Single replacements in a nanobody designed against a peptidase A2 domain

The target was a peptidase A2 domain-containing protein from unclassified candidate division NC10.

Target sequence: MGTFSVAVTVAHPTEPGSTARLELLVDTGATISFVPADVLANLGIEPRWAEREFETASGAVIRRRVGVASLAVDGHETITPVVFGEPGDAKVLGAVALDSLGLVVDPIARRLIPRRFLALREFLTLR

Starting nanobody, numbered sequentially rather than by an antibody scheme: QVQLQESGGGLVQAGGSLRLSCAASGNDVSLVRNGWYRQAPGKEREFVAAITASGIIKYADSVKGRFTISRDNAKNTVYLQMNSLKPEDTAVYYCASALPEYWGQGTQVTVSS

A model of the two together, with the target as the first chain:
Amino acid sequence: MGTFSVAVTVAHPTEPGSTARLELLVDTGATISFVPADVLANLGIEPRWAEREFETASGAVIRRRVGVASLAVDGHETITPVVFGEPGDAKVLGAVALDSLGLVVDPIARRLIPRRFLALREFLTLR
Amino acid sequence: QVQLQESGGGLVQAGGSLRLSCAASGNDVSLVRNGWYRQAPGKEREFVAAITASGIIKYADSVKGRFTISRDNAKNTVYLQMNSLKPEDTAVYYCASALPEYWGQGTQVTVSS
Repeated sequence: MGTFSVAVTVAHPTEPGSTARLELLVDTGATISFVPADVLANLGIEPRWAEREFETASGAVIRRRVGVASLAVDGHETITPVVFGEPGDAKVLGAVALDSLGLVVDPIARRLIPRRFLALREFLTLR
Repeated sequence: QVQLQESGGGLVQAGGSLRLSCAASGNDVSLVRNGWYRQAPGKEREFVAAITASGIIKYADSVKGRFTISRDNAKNTVYLQMNSLKPEDTAVYYCASALPEYWGQGTQVTVSS
């Protein structure tokens, strides 16, 4: 199938400092991105909300904490919710992050590309 | 591919001013966190200033009130105005973009007493 991973830089959403770079599986079926909790903790990112339930691909319901992180991919950057992943959880770049980054999946090339904007410069006239 | 090019460094007497520029290509400075870092000989690279996409600005305590970060989105360029320079500001100054994901090659700033 057309699944693939991308390199993602993770940082604290407001405080300058260290970053972490890791491979996340691009998974448009996951709403919120999953990042290992120890990576987030080392960046000084703390959970912001009570635990949330998530359904895994197998149908299991898990409970995980959620916080906020900055993510950057190929020069695109966003601040987005992230799940504090436990050992054994998938490490994924989810749909909310992709949308906020302005990126979409090219399943043939198996890469992320900018969401196309039609900046139509009509020659009609030309224009 | 994001590329960053610093300029504006040089030799200046204590109390003087310099303006560093960081021209970016391959990304949009208005959409990412941009910043300045510096590294003095024998020391680790340290944070100086950052401006987020939304315009929130942060400074290291050692430069507050003397340095000003700004950006010109039309020129895709980030600036560091450095006033009241001190010998301890002597370092190679690097601009950084996207958290940072990308770094410039650095520009030398030397402040003589």

Every structure and every gain or loss in binding described here was computed, not measured.

The first trial made the replacement E101Q in CDR3. The nanobody's Glu101 had formed a salt bridge with target Arg21, packed against Ala72 and hydrogen-bonded to the backbone of Asp74 and Gly75. The replacement was predicted to strengthen binding, and this variant became the template, the best design so far. Gln101 gave up the salt bridge but hydrogen-bonded to target Thr9 and the backbone of Ala72 and Gly75, packing against Thr9 and Ala72. An amide can donate hydrogen bonds as well as accept them, which probably suited these neutral partners better than a carboxylate did.

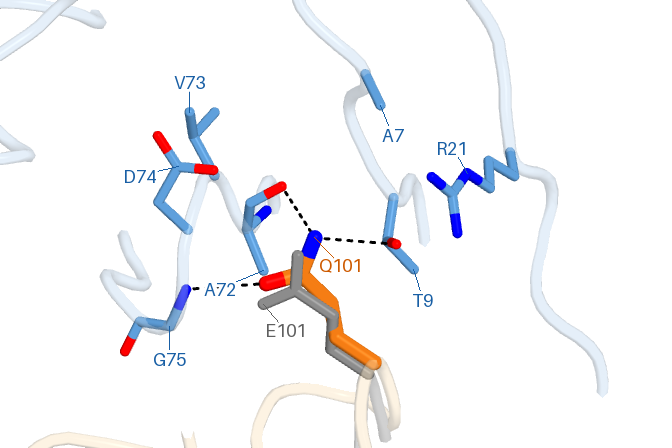
E101Q near target Thr9, Arg21, Ala72 and Gly75, with the old side chain gray, the new one orange and target residues blue. In every panel, a dashed line is a polar contact in that particular model; the text counts only contacts that most of the models share.

Trial 2 introduced K58Y in CDR2, where lysine made a salt bridge with target Glu15 and lay against Pro16. The predicted effect was negative, and Lys58 stayed. Tyrosine hydrogen-bonded to the backbone of target Thr14 and packed against Thr14 and Pro16, but these contacts apparently did not repay the lost charge pair.

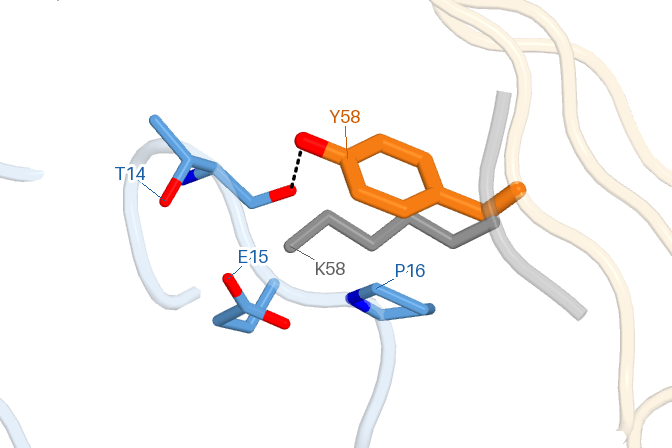
K58Y beside target Thr14, Glu15 and Pro16.

In trial 3, Y102N replaced a CDR3 tyrosine that rested on target Gly75 and hydrogen-bonded to its backbone. The variant was predicted to bind much worse and was discarded. It could not be placed reliably on the target. Glycine leaves its backbone exposed for a flat ring to cover, a role that asparagine may have been too small to fill.

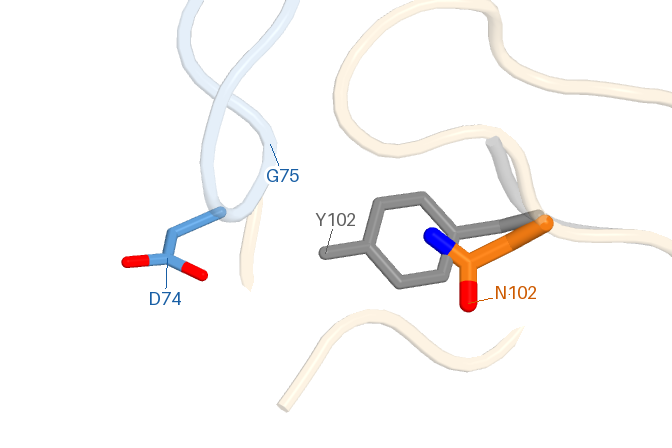
Y102N, superimposed on the template's pose, near target Asp74 and Gly75.

Trial 4 tested Q101F, exchanging the amide that bonded to target Thr9, Ala72 and Gly75 for an aromatic ring. This was predicted to weaken binding greatly, so Gln101 remained. No convincing complex emerged. Phenylalanine has no side-chain donor or acceptor, which probably contributed to the loss.

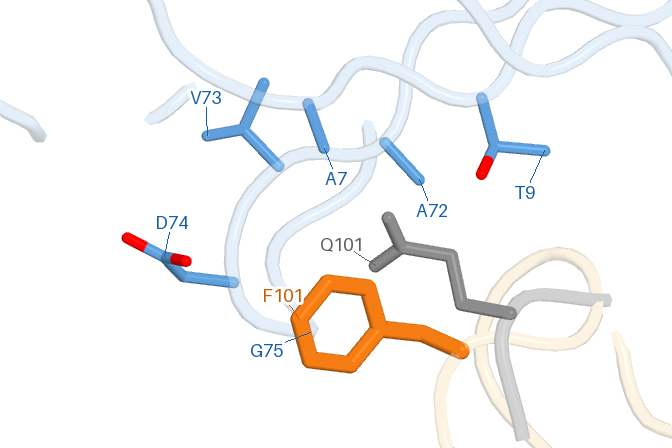
Q101F near target Thr9, Ala72 and Gly75.

Trial 5 made L99F in CDR3. Leu99 nestled among the target strand residues Thr9, Ala11, Ser70, Leu71, Ala72 and Glu77. The predicted effect was strongly negative, and leucine was retained. The variant's binding mode was uncertain, but a broad, rigid ring plausibly fitted poorly where the compact leucine had sat.

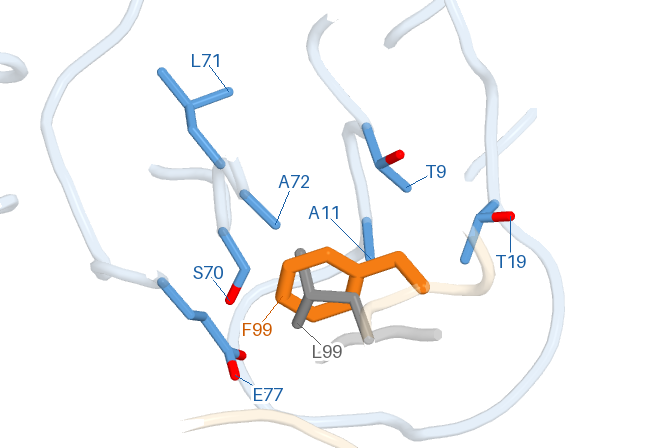
L99F among target Thr9, Ala11, Ser70, Leu71, Ala72 and Glu77.

The neighboring replacement A98G, in trial 6, removed a methyl group that only grazed target Ala72, Gly75 and Glu77. It was predicted to weaken binding severely and was not adopted. The model found no dependable arrangement, and such faint contacts do not explain so large a loss. Glycine may have loosened the backbone that positioned the nanobody's Leu99.

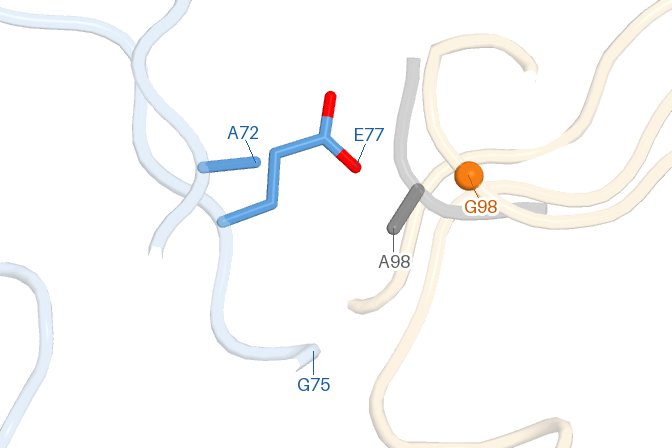
A98G near target Ala72, Gly75 and Glu77.

Trial 7 examined L99M, putting an unbranched hydrophobic chain in place of the leucine seated on the target strands. The variant was predicted to bind far worse, leaving the template unchanged. Its position on the target was unresolved. Since methionine is also nonpolar and similar in size, the site seemed to select for shape as well as hydrophobicity.

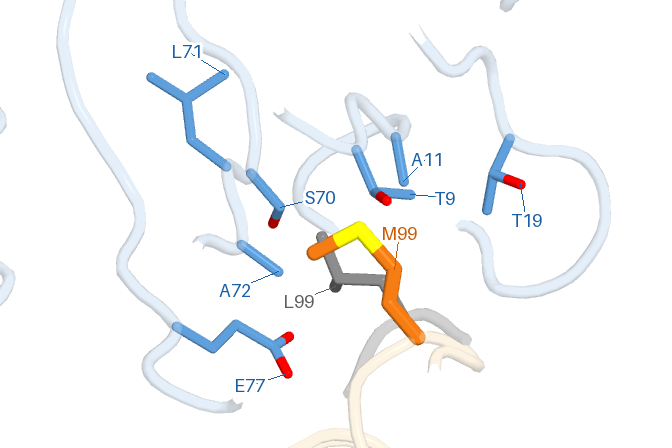
L99M among target Thr9, Ala11, Ser70, Leu71, Ala72 and Glu77.

In trial 8, K58L replaced the lysine that paired with target Glu15 and touched Pro16. The predicted effect was strongly negative, and Lys58 was kept. No reliable pose was found. Like tyrosine, leucine lacks a positive charge, but it also lacks a hydrogen-bonding group, which may be why it fared worse still.

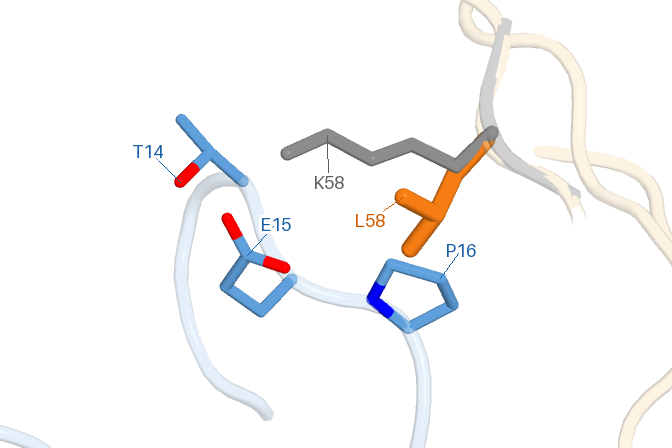
K58L, superimposed on the template's pose, near target Thr14, Glu15 and Pro16.

Trial 9 introduced L99E where leucine packed against target Ala11, Leu71, Ala72 and their neighbors. This was predicted to weaken binding sharply and was set aside. The complex could not be modeled with confidence. Burying a carboxylate is costly, and the nearby target Glu77 may have repelled it.

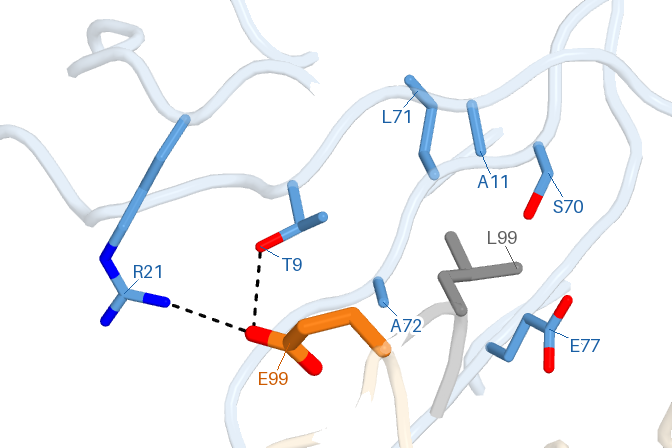
L99E near target Ala11, Leu71, Ala72 and Glu77.

Trial 10 moved to CDR1 with R33V. Arg33 hydrogen-bonded to the backbone of target His12 and Pro13, while its own backbone bonded to Glu77. The variant was predicted to bind much worse, so arginine stayed. No trustworthy pose resulted. Valine, short and nonpolar, presumably could neither reach the target loop nor bond to it.

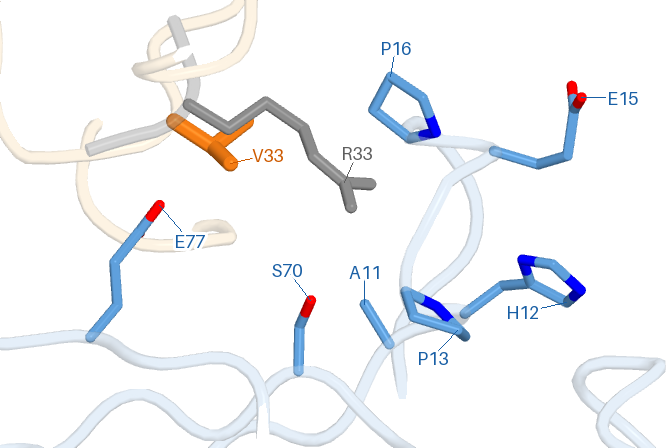
R33V near target His12, Pro13 and Glu77.

Trial 11 made T52F at a CDR2 threonine that had no consistent contact with the target. The predicted effect was positive, and the variant, carrying E101Q and T52F, became the template. Phe52 packed against target Thr14 and Pro16, and the nanobody's Arg33 gained a hydrogen bond to target Ser70. The larger side chain probably bridged a gap to the loop, where proline offers a good surface for an aromatic ring.

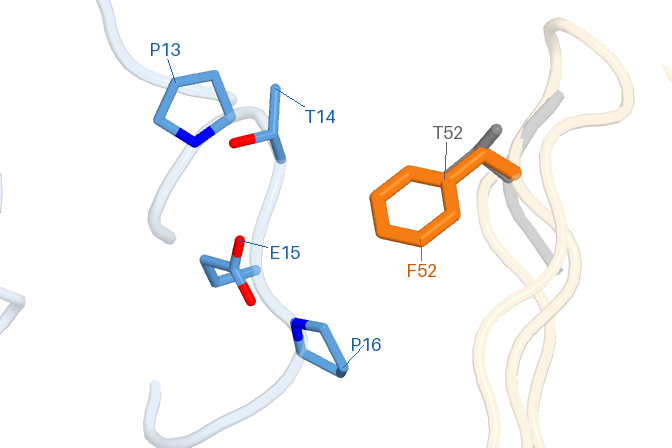
T52F beside target Pro13, Thr14, Glu15 and Pro16.

In trial 12, Y102W enlarged the ring that lay on target Gly75 and bonded to its backbone. It was predicted to weaken binding greatly, and Tyr102 was retained. Tryptophan made no lasting contact with the target. Together with the asparagine result, this suggested that neither polarity nor aromaticity alone could reproduce the fit of tyrosine.

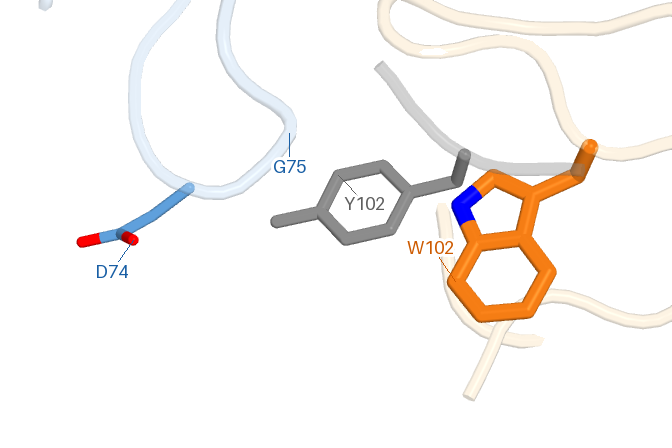
Y102W near target Asp74 and Gly75.

Trial 13 tested P100D in CDR3, where proline only brushed target Thr9 and Thr19. The variant was predicted to bind better, and P100D joined E101Q and T52F in the template. Asp100 packed against target Thr19. Elsewhere, the nanobody's Tyr37 (in the framework), Ala50 and Ala98 gained contacts with target Gly17, Pro16 and Gly75, respectively. With no new salt bridge to credit, the benefit may have come from releasing proline's backbone constraint and letting the nanobody settle more closely.

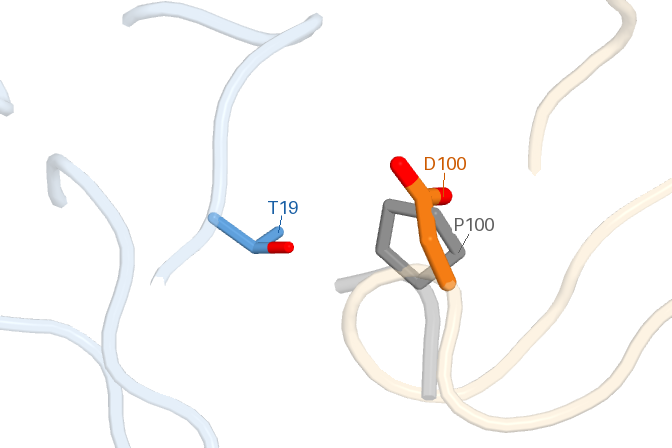
P100D beside target Thr19.

Trial 14 made R33M. In this template, Arg33 hydrogen-bonded to target Ser70 and the His12 backbone, and through its own backbone to Glu77. The predicted effect was strongly negative, and the replacement was dropped. The binding mode was again uncertain. Methionine offers much more reach than valine, so the two losses together pointed to a need for arginine's hydrogen-bonding guanidinium group.

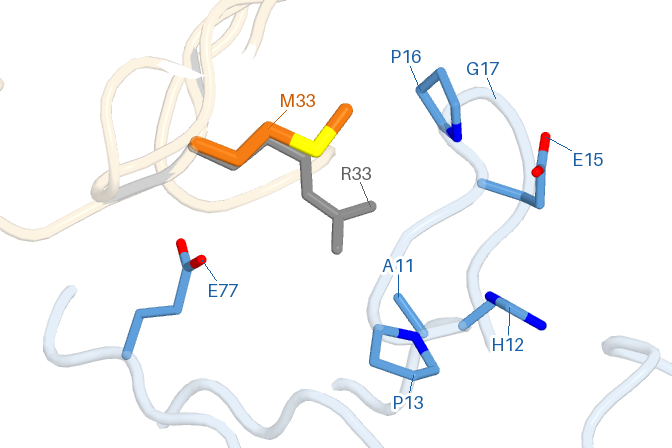
R33M, superimposed on the template's pose, near target His12, Pro13 and Glu77.

Trial 15 introduced Q101R at the glutamine bonded to target Thr9, Ala72 and Gly75. The variant was predicted to bind far worse and was not carried forward. It had no well-defined placement. Arginine can donate hydrogen bonds, but it may have been too long for these partners, and its charge may have been unwelcome near target Arg21.

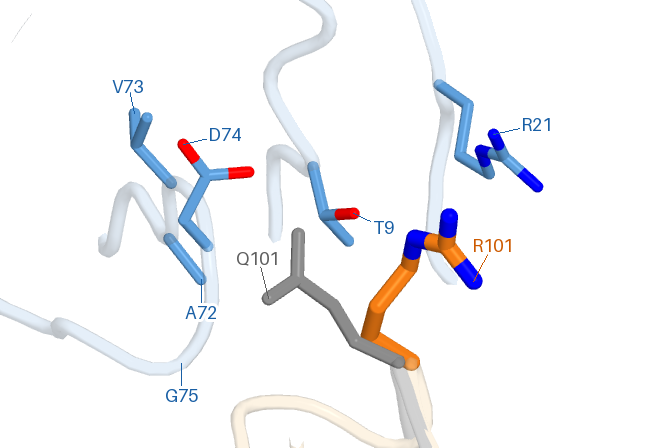
Q101R near target Thr9, Arg21, Ala72 and Gly75.

Trial 16 repeated L99M on the current template, in which leucine still packed against the same strand residues of the target. Once more the replacement was predicted to weaken binding greatly, and Leu99 stayed. This time the contacts could be examined. Methionine kept all of leucine's partners and added target Val10, but the nanobody's Gln101 lost its packing and hydrogen bond with target Thr9, as well as its bond to the Ala72 backbone. The longer chain apparently gained its extra contact at the expense of a neighbor.

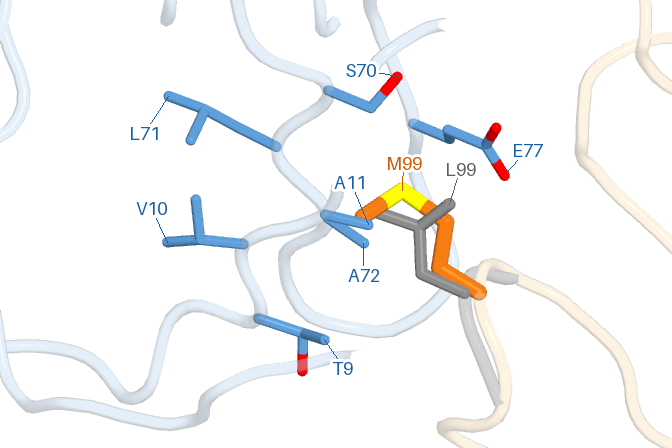
L99M among target Thr9, Val10, Ala11, Ser70, Leu71, Ala72 and Glu77.

In trial 17, F52W enlarged the CDR2 ring that packed against target Thr14 and Pro16. The predicted effect was negative, so Phe52 remained. Tryptophan kept those contacts, touched target Glu15 and hydrogen-bonded to the Pro13 backbone. However, the nanobody's Arg33 lost its bonds to target His12 and Ser70, and its Tyr37 no longer packed on target Gly17. The bulkier ring probably shifted the fit enough to outweigh its local gains.

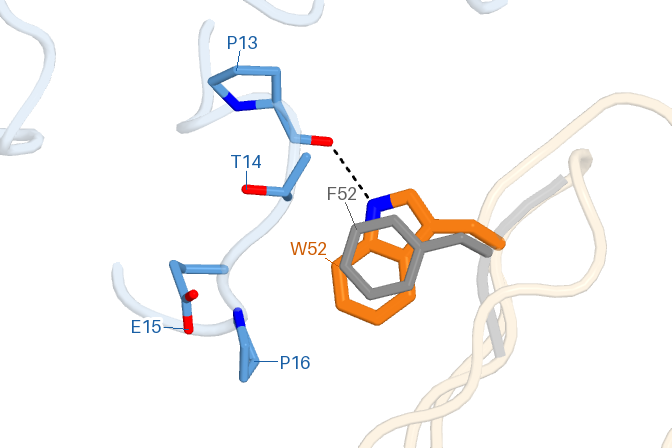
F52W beside target Pro13, Thr14, Glu15 and Pro16.

Trial 18 tested Q101Y, again replacing the amide that engaged target Thr9, Ala72 and Gly75. This variant was predicted to bind worse and was passed over. Tyr101 instead packed against target Arg21 and hydrogen-bonded to it through the nanobody backbone. Losing the glutamine's bonds was the likely cost, although the contacts do not establish why tyrosine fared less badly than phenylalanine had in an earlier template.

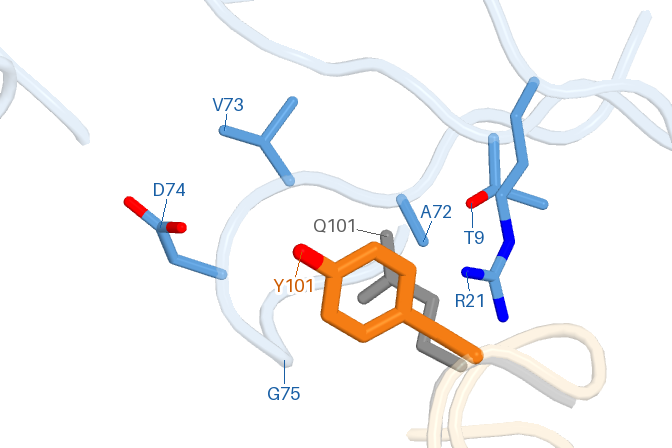
Q101Y near target Thr9, Arg21, Ala72 and Gly75.

Trial 19 made Q101M, substituting a nonpolar chain of similar length for the glutamine bonded to target Thr9, Ala72 and Gly75. It was predicted to weaken binding, and the template was unchanged. Met101 packed against target Ala72 and Val73 but made no hydrogen bonds, suggesting that filling the space was not enough.

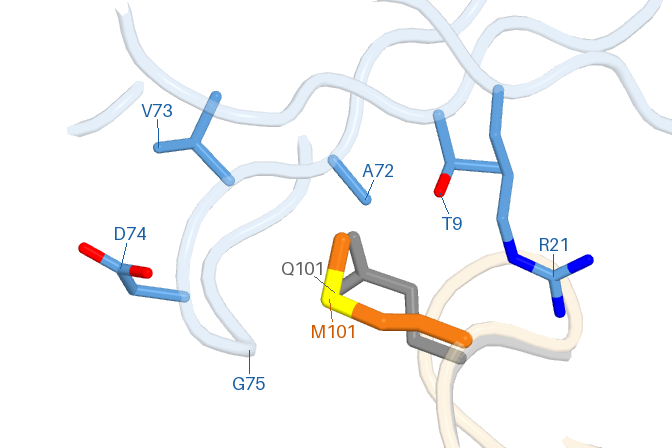
Q101M near target Thr9, Ala72, Val73 and Gly75.

The best design overall was the template from trial 13, carrying T52F, P100D and E101Q. It was predicted to bind far better than the starting nanobody, and its interface was modeled with confidence.

Final sequence: QVQLQESGGGLVQAGGSLRLSCAASGNDVSLVRNGWYRQAPGKEREFVAAIFASGIIKYADSVKGRFTISRDNAKNTVYLQMNSLKPEDTAVYYCASALDQYWGQGTQVTVSS

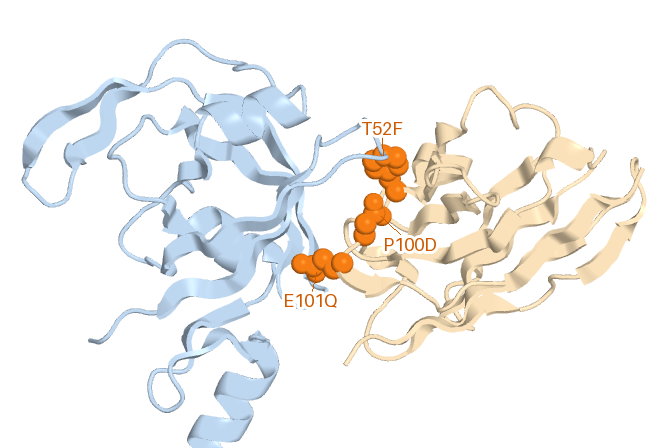
The final complex, with the target pale blue, the nanobody pale orange and the side chains that differ from the start as orange spheres.

The predictions favored a binder that engaged both the target's strands and its adjoining loops. On the strands, CDR3 needed a compact, branched hydrophobic residue, Leu99, and a neutral amide, Gln101, to bond with target Thr9 and the backbone of Ala72 and Gly75. Tyr102 covered target Gly75, alanine was preferred to glycine at nanobody position 98, and aspartate to proline at position 100. At the target loop from His12 to Gly17, the favored nanobody residues were Arg33 for hydrogen bonds to His12 and nearby Ser70, Phe52 for packing on Thr14 and Pro16, and Lys58 for a positive charge opposite Glu15. The nanobody's Val32, Tyr37, Phe47 and Ala50 added packing but were not varied.

The predictions argued against removing the basic side chains at nanobody positions 33 and 58, changing the shape or charge of Leu99, placing charged, aromatic or nonpolar residues at 101, shrinking Tyr102, and enlarging the rings at 52 or 102 to tryptophan. They favored new contacts that left the existing hydrogen bonds to the target largely in place.